# Side-chain replacements in a minibinder against a Micromonospora acetyltransferase

The target is a predicted acetyltransferase of the GNAT superfamily from Micromonospora, possibly one domain of it.

Target sequence: MSSEEQALVAEELIDSVERGRFELYRDGELVGWLYYTHLKPNRYALRHTEVESSHQHQGVAGAMVRRVFDEIRAREGTITAICPFVVEFLSRTTTYADLIDARHPGYSDRAAAESAQAKTGG

Starting binder sequence: QELSPSEVFFKIIELMARLEKAGSEESIAELRKAIEEQSEEDMSDEEEYELFKRLVREMEKVLQ

Co-folded model of the target and the binder:
Amino acid sequence: MSSEEQALVAEELIDSVERGRFELYRDGELVGWLYYTHLKPNRYALRHTEVESSHQHQGVAGAMVRRVFDEIRAREGTITAICPFVVEFLSRTTTYADLIDARHPGYSDRAAAESAQAKTGG
Amino acid sequence: QELSPSEVFFKIIELMARLEKAGSEESIAELRKAIEEQSEEDMSDEEEYELFKRLVREMEKVLQ
């Protein structure tokens, strides 16, 4: 990566395999993370999205989800929509519809995803 | 009573979330590594279902 590109990059996505989550950094600070389950090669169940409390309402979750989808596409993988934010994101666009896993698509209804999250979030 | 393939998949997702809340990061890392080592791209739907059923049993043991 060139010096000029590094100076312009304020945002980086890192795959933390040990923690089972994608992590979004801005200016070297962790600002958001998205937990996933990877039960088979190339199949990503996107379970839970969090944003650092001081960075909420700044578009972090949306930016992170886009980068995660782009990364999974580059890996030739699929997604399973579990996280309510991911379900809602997919409902607003068709750009990433081709990534949805045919066998395990997840939720298509945000309310169902929220209900399931509340049970595990308890 | 036996879970369907879809139910087993959702059960794994639920159990992983519970392991994360219990603070079992080391156990979760071990399970993910075991899953990756046993998982294969050419695995049949039936083989996948049997693997997932075993994973549910293993995760339930960790959560006891």
């Amino acid at each position: 990566m060139s010096s000029e590109e590094q100076a312009l990059v304020a945002e980086e996505l890192i795959d933390s395999v040990e923690r089972g989550r994608f992590e979004l950094y801005r200016d070297g600070e962790l600002v958001g993370w998205l937990y996933y389950t990877h039960l088979k090669p190339n199949r990503y169940a996107l379970r839970h999205t969090e944003v650092e409390s001081s960075h909420q309402h700044q578009g972090v979750a949306g930016a992170m989800v886009r980068r995660v989808f782009d990364e999974i596409r580059a890996r030739e993988g699929t997604i399973t929509a579990i996280c309510p934010f991911v379900v809602e994101f997919l409902s607003r666009t068709t750009t990433y519809a081709d990534l949805i896993d045919a066998r395990h698509p997840g939720y298509s209804d945000r309310a169902a995803a929220e209900s399931a999250q509340a049970k595990t979030g308890g | 009573q036996e879970l369907s393939p879809s139910e087993v998949f959702f059960k794994i997702i639920e159990l992983m979330a519970r392991l994360e809340k219990a603070g079992s990061e080391e156990s979760i890392a071990e399970l993910r590594k075991a899953i990756e080592e046993q998982s294969e791209e050419d695995m049949s739907d039936e083989e996948e279902y049997e693997l997932f059923k075993r994973l549910v049993r293993e995760m339930e043991k960790v959560l006891q």

Every target–binder complex here is a computed model, and every binding outcome is a prediction drawn from those models, not a measurement.

## Helices 1 and 2 beside target Glu18 and Leu39

The first mutant has leucine in place of binder Lys21 and glutamine in place of Arg32, and computed binding is about level with the reference, the best design so far. Lys21, in helix 1, hydrogen-bonds to the backbone of target Gly121, whereas leucine rests against that glycine. In helix 2, Gln32 gives up the arginine's hydrogen bond to the target Glu18 backbone and only grazes Tyr36 and Thr37. Binder Glu36 newly meets target His38, so the gains may offset the losses. The starting design remains the reference.

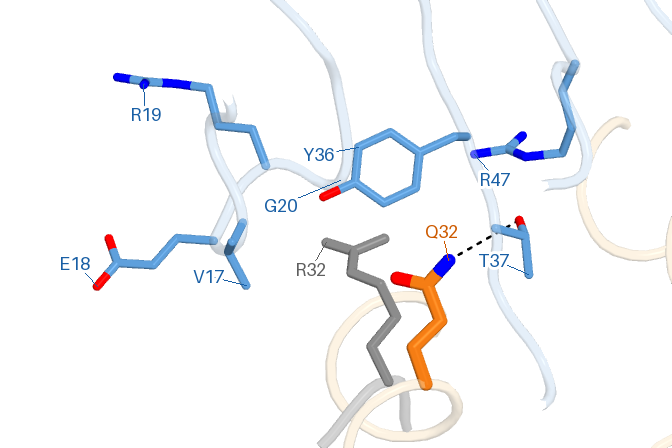
Glutamine (orange) in place of binder Arg32 (gray), with target residues including Glu18, Tyr36 and Thr37 in blue. These views use one predicted model apiece and draw its polar contacts as dashes; the text goes by what most predictions agree on, which may be fewer bonds.

With lysine in place of Glu20, computed binding goes up. The glutamate, in helix 1, lies against target Tyr35 and forms a salt bridge with Arg47. Lysine instead hydrogen-bonds to the backbone of target Glu18, where its ammonium group is a natural donor for a carbonyl oxygen. The binder shifts: its Ile13 reaches target Leu39, its Ala17 meets Arg47 and its Arg32 bonds to the His38 backbone, while contacts with Thr120 and Gly121 lapse. The new seating may matter as much as the lysine's own bond. This mutant becomes the reference.

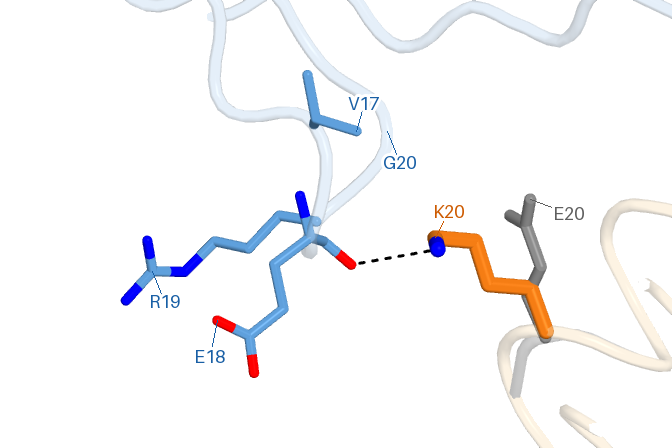
Lysine in place of Glu20 near target Val17, Glu18 and Arg19, with the old binder laid onto the new pose.

Aspartate in place of Ser6, together with methionine in place of Ile12, sends computed binding up. Both sit in helix 1. Position 6 has no lasting target contact with either side chain, and position 12 leans on target Leu39 with both. Binder Glu48 gains packing against target His104. Flexible methionine may fit the leucine more comfortably, but the two effects cannot be separated. Both replacements join Lys20 in the reference.

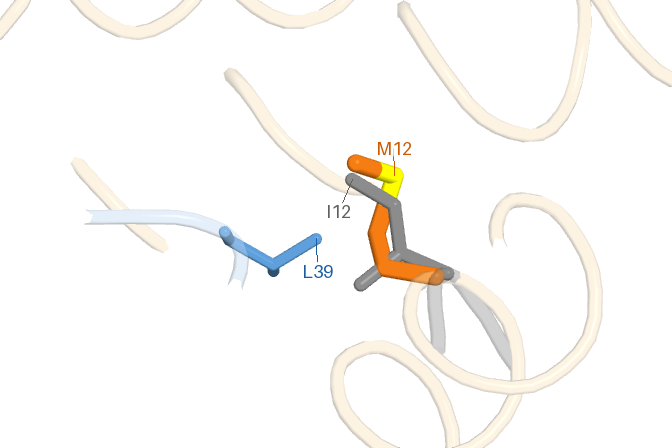
Methionine in place of Ile12, beside target Leu39.

## Helices 1 and 3 around target Arg103 and His104

Computed binding goes down sharply with methionine in place of Ile13 and isoleucine in place of Glu48, and the mutant is dropped. In the reference, Ile13 nestles among target Thr37, Leu39, Ala45 and Arg47. Glu48, in helix 3, lies against target Arg103 and His104, forming a salt bridge with the first and a hydrogen bond with the second. Isoleucine can make neither bond. The model finds no reliable placement for this binder, so each replacement's share is unknown.

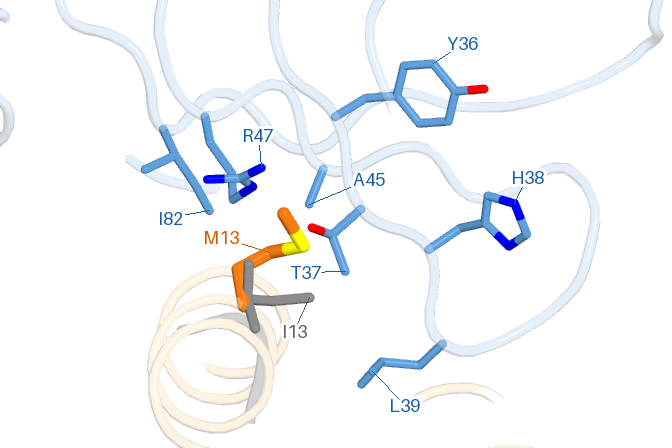
Methionine in place of Ile13, laid onto the reference pose among target Thr37, Leu39, Ala45, Arg47 and Ile82.

Isoleucine in place of Phe9 and arginine in place of Glu14, both in helix 1, take computed binding far down. The phenylalanine ring touches target Leu39, Thr80 and His104; the smaller isoleucine misses Thr80. Arg14 lies against and hydrogen-bonds to target Thr120, which the glutamate only brushes. However, binder Met12, Met16 and Ile35 all lose hold of Leu39. That loosened hydrophobic cluster probably outweighs the new polar contacts, and the reference stands.

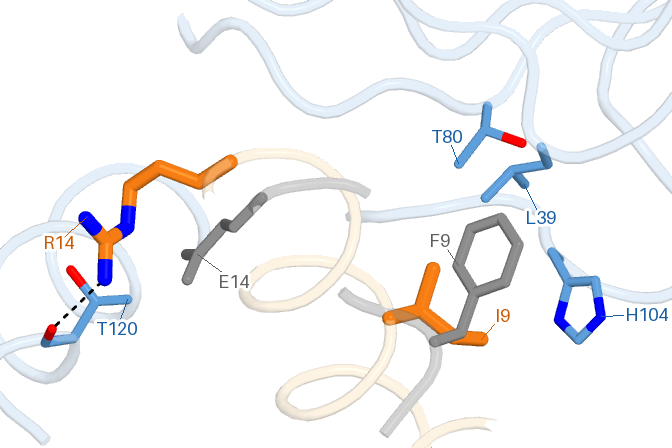
Isoleucine in place of Phe9 and arginine in place of Glu14, with target Leu39, Thr80, His104 and Thr120.

When aspartate goes in place of Glu48, computed binding goes down steeply. Aspartate has the same charge on a side chain one methylene shorter. It keeps the salt bridge with target Arg103, but loses the hydrogen bond to His104 and the packing against both residues. Binder Phe52 also parts from target Leu39. Charge alone is evidently not enough here, and reach seems to matter too. Glu48 stays.

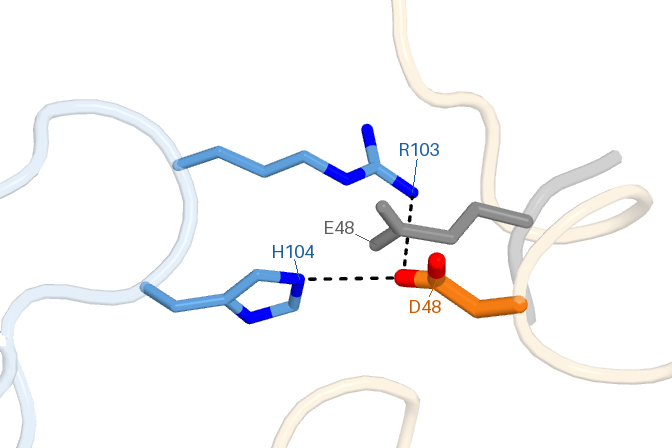
Aspartate in place of Glu48, facing target Arg103 and His104.

The next mutant carries glycine in place of Phe9 and tyrosine in place of Phe10. Its computed binding goes down heavily, and it is set aside without a trustworthy pose. Glycine removes the ring that spans target Leu39, Thr80 and His104, and it also tends to destabilize helices. Tyrosine adds a hydroxyl to the ring that sits on target Ile82, Gly106 and Tyr107. Glycine is the more drastic change, but this pairing cannot show whether tyrosine is tolerated.

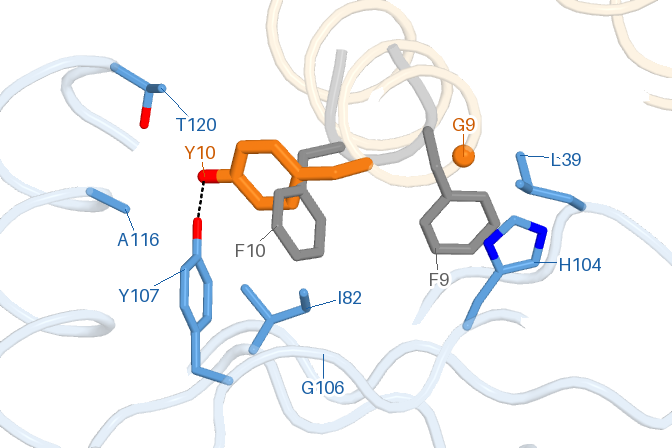
Glycine in place of Phe9 and tyrosine in place of Phe10, near target Leu39, Ile82, His104, Gly106 and Tyr107.

Tryptophan in place of Phe9, combined with asparagine in place of Glu48, brings computed binding far down. Both original side chains touch target His104, so that site now faces a bulkier ring and a shorter, neutral amide unable to form a salt bridge with neighboring Arg103. The modelled pose is too uncertain to read new contacts from, and neither replacement is kept.

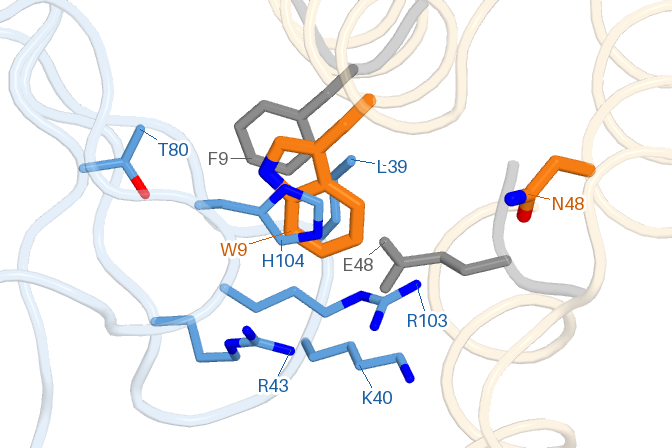
Tryptophan in place of Phe9 and asparagine in place of Glu48, with target Leu39, Thr80, Arg103 and His104.

For histidine in place of Ser39 and leucine in place of Glu48, computed binding goes down by a wide margin, again with no dependable pose. Binder Ser39, in helix 2, makes only glancing contact with target Lys40. Leucine approaches glutamate in size but has no charge for target Arg103 and no hydrogen-bonding group for His104. That loss is a plausible cause, though the histidine may contribute. The reference is unchanged.

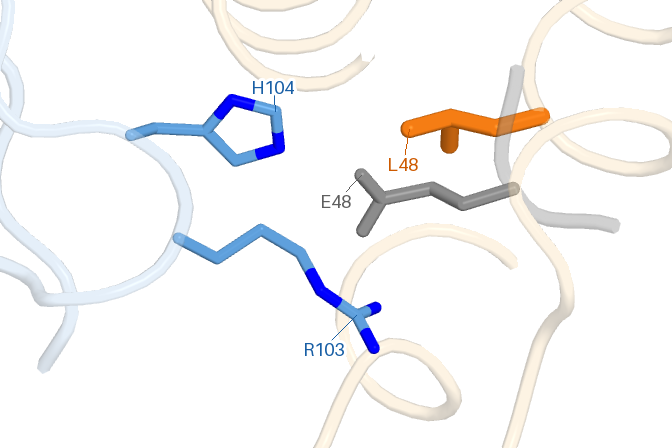
Leucine in place of Glu48, laid onto the reference pose beside target Arg103 and His104.

## The target's Leu39 loop and nearby strands

Leucine in place of Ile35 leaves computed binding essentially steady. The isoleucine, in helix 2, touches target Leu39 and Lys40, while leucine keeps only Leu39. This suggests that the hydrophobic contact with Leu39 is the important one and that either branching pattern can supply it. The reference retains Ile35.

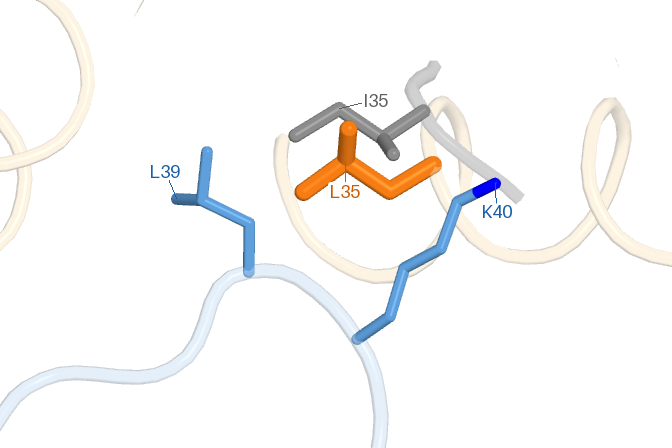
Leucine in place of Ile35, next to target Leu39 and Lys40.

With tryptophan in place of Phe9 and glutamine in place of Phe10, computed binding goes a long way down. Trp9 still touches target Leu39 and His104 but trades Thr80 for Arg43. Gln10 only skims target Tyr107 and abandons Ile82 and Gly106, a surface that a flat, nonpolar ring is better suited to cover. A new salt bridge between binder Glu48 and target Lys40 does not rescue the mutant, and both phenylalanines stay.

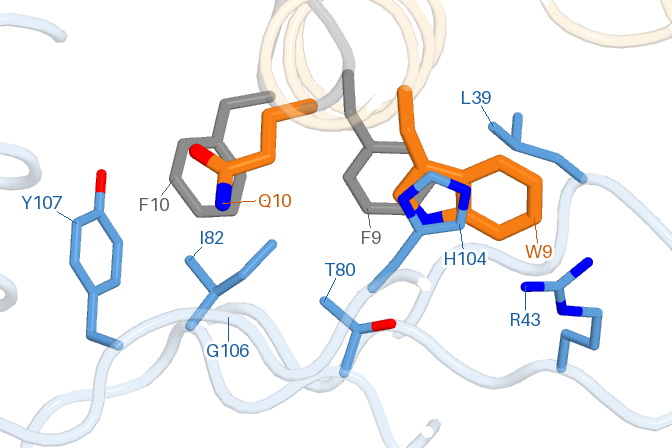
Tryptophan in place of Phe9 and glutamine in place of Phe10, with target Leu39, Arg43, Ile82, His104 and Tyr107.

Computed binding goes down with glutamine in place of Lys20 and serine in place of Arg32. Gln20 exchanges the bond to the target Glu18 backbone for hydrogen bonds with the Arg19 backbone and Arg47, and it rests on Tyr35. Ser32 is apparently too short to keep the arginine's bonds to target His38. The pose moves, with binder Ile13 leaving target Leu39 and Ala45, and binder Met16 leaving Leu39. The two long, basic side chains may help hold that packing in register, and the reference keeps both.

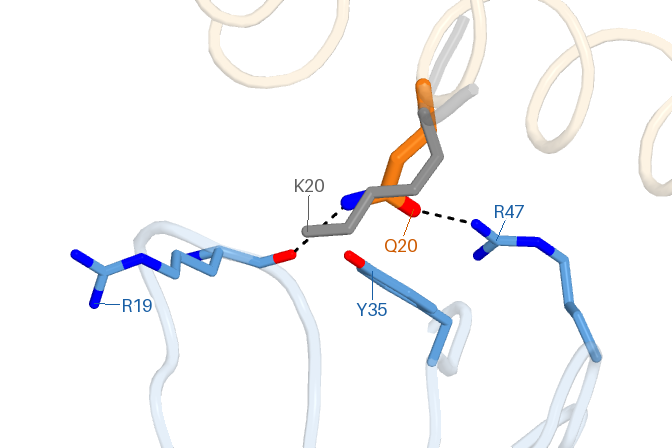
Glutamine in place of Lys20 near target Arg19, Tyr35 and Arg47, with the old binder laid onto the new pose.

## The His104 site and binder positions 20 and 31

On its own, tryptophan in place of Phe9 moves computed binding down, and it is not adopted. The larger ring touches target Thr80 and His104 and adds a hydrogen bond to the histidine. It loses Leu39, however, and binder Phe10 slips off target Gly106. Phenylalanine seems the better fit. This drop is smaller than in either double mutant containing Trp9, which suggests that replacing Phe10 or Glu48 carries a cost of its own.

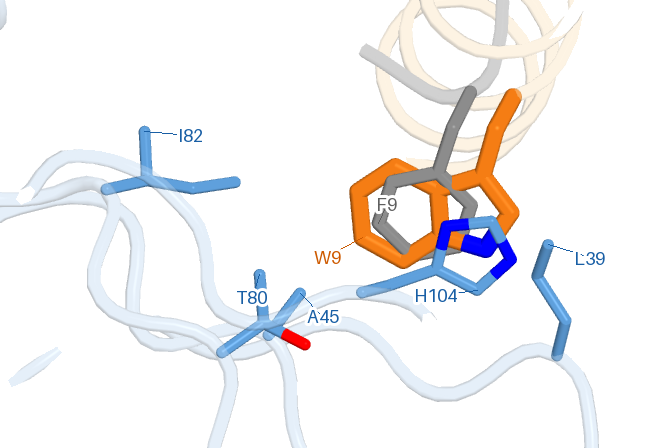
Tryptophan in place of Phe9, among target Leu39, Thr80, Ile82 and His104.

Asparagine in place of Glu48, as a single replacement, drives computed binding far down. Where glutamate engages both target Arg103 and His104, the short, uncharged amide holds no stable contact at all. Binder Glu14 picks up target Thr120 and binder Glu40 meets target Lys40, evidently without compensating. As with aspartate, the result points to a need for glutamate's full length as well as its charge. The reference stays as it is.

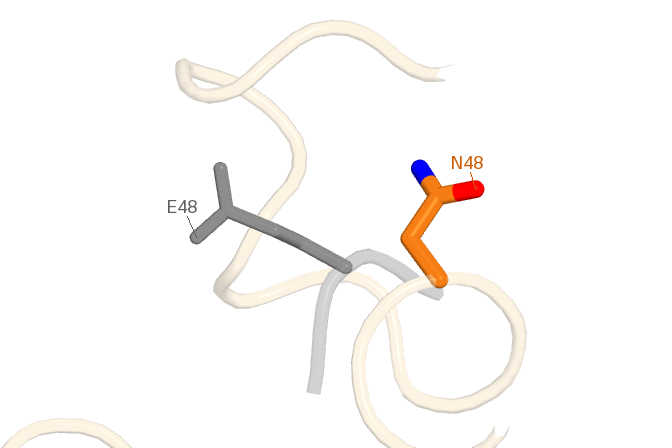
Asparagine in place of Glu48, with the old binder laid onto the new pose and no target residue near enough to draw.

Pairing aspartate in place of Lys20 with asparagine in place of Glu48 takes computed binding down markedly. Asp20 cannot donate lysine's hydrogen bond and finds no consistent partner, while Asn48 only grazes target Arg103 and His104. Binder Glu40 forms bonds with target Arg43, Arg103 and His104, but binder Ile13 loses Thr37 and Ile35 loses Leu39. Since Asn48 alone causes a large drop, the aspartate's share is unclear. This mutant is discarded.

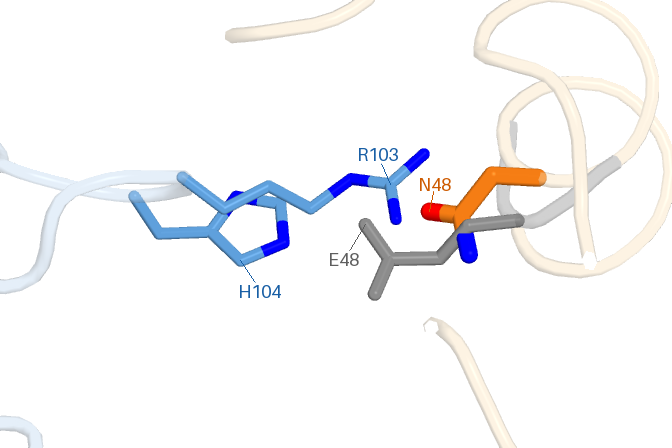
Asparagine in place of Glu48, near target Arg103 and His104.

With isoleucine in place of Leu31, computed binding goes up substantially, and the mutant becomes the reference. Neither side chain at this helix 2 position is in sustained contact with the target, and the one change elsewhere is that binder Met16 no longer touches target Thr37. The contacts do not explain the gain. Altered packing between the binder's own helices is possible, but that is conjecture.

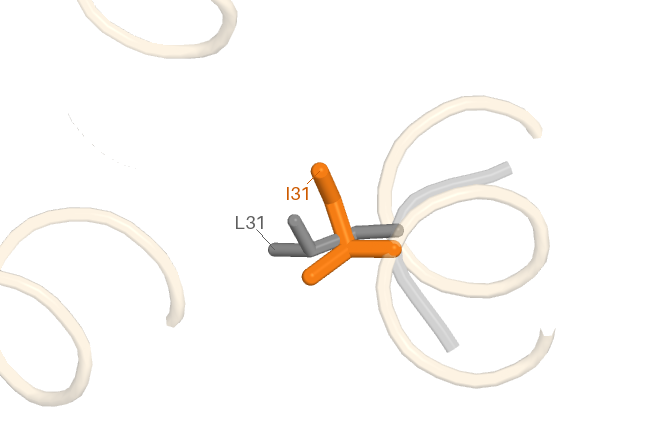
Isoleucine in place of Leu31, with no target residue near enough to draw.

## The interface as a whole

The best design overall carries Asp6, Met12, Lys20 and Ile31. Its computed binding is far above that of the starting design, and its interface is modelled with confidence.

Final binder sequence: QELSPDEVFFKMIELMARLKKAGSEESIAEIRKAIEEQSEEDMSDEEEYELFKRLVREMEKVLQ

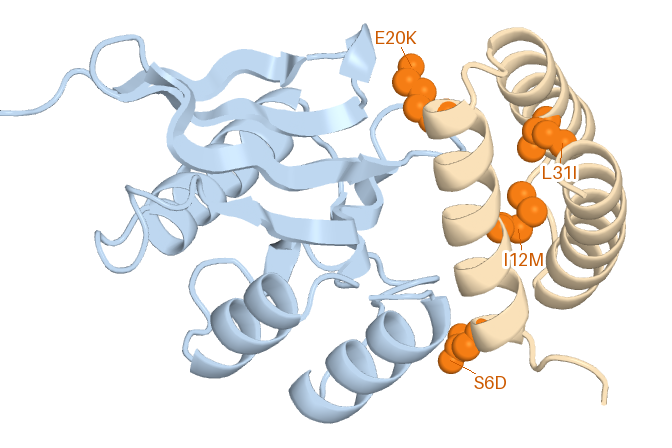
The final complex, with the target pale blue, the binder pale orange and the side chains that differ from the start as orange spheres.

The predictions favor a hydrophobic cluster around target Leu39, supplied by binder Phe9, Met12, Ile13, Met16, Ile35 and Phe52, with leucine about equally acceptable at position 35. They favor phenylalanine at position 9, reaching target Thr80 and His104, and at position 10, covering Ile82, Gly106 and Tyr107. Position 48 calls for glutamate, long enough to engage both target Arg103 and His104, alongside a salt bridge from binder Asp45 to Arg103.

Long, basic hydrogen-bond donors suit the other anchors: binder Lys20 for the backbone of target Val17 and Glu18, and binder Arg32 for that of His38, although the arginine is never replaced alone. Isoleucine is preferred to leucine at position 31, away from the contact surface. The predictions argue against shortening or neutralizing Glu48, resizing the ring at position 9, putting a polar amide at position 10, and buying new polar contacts at the expense of packing on target Leu39.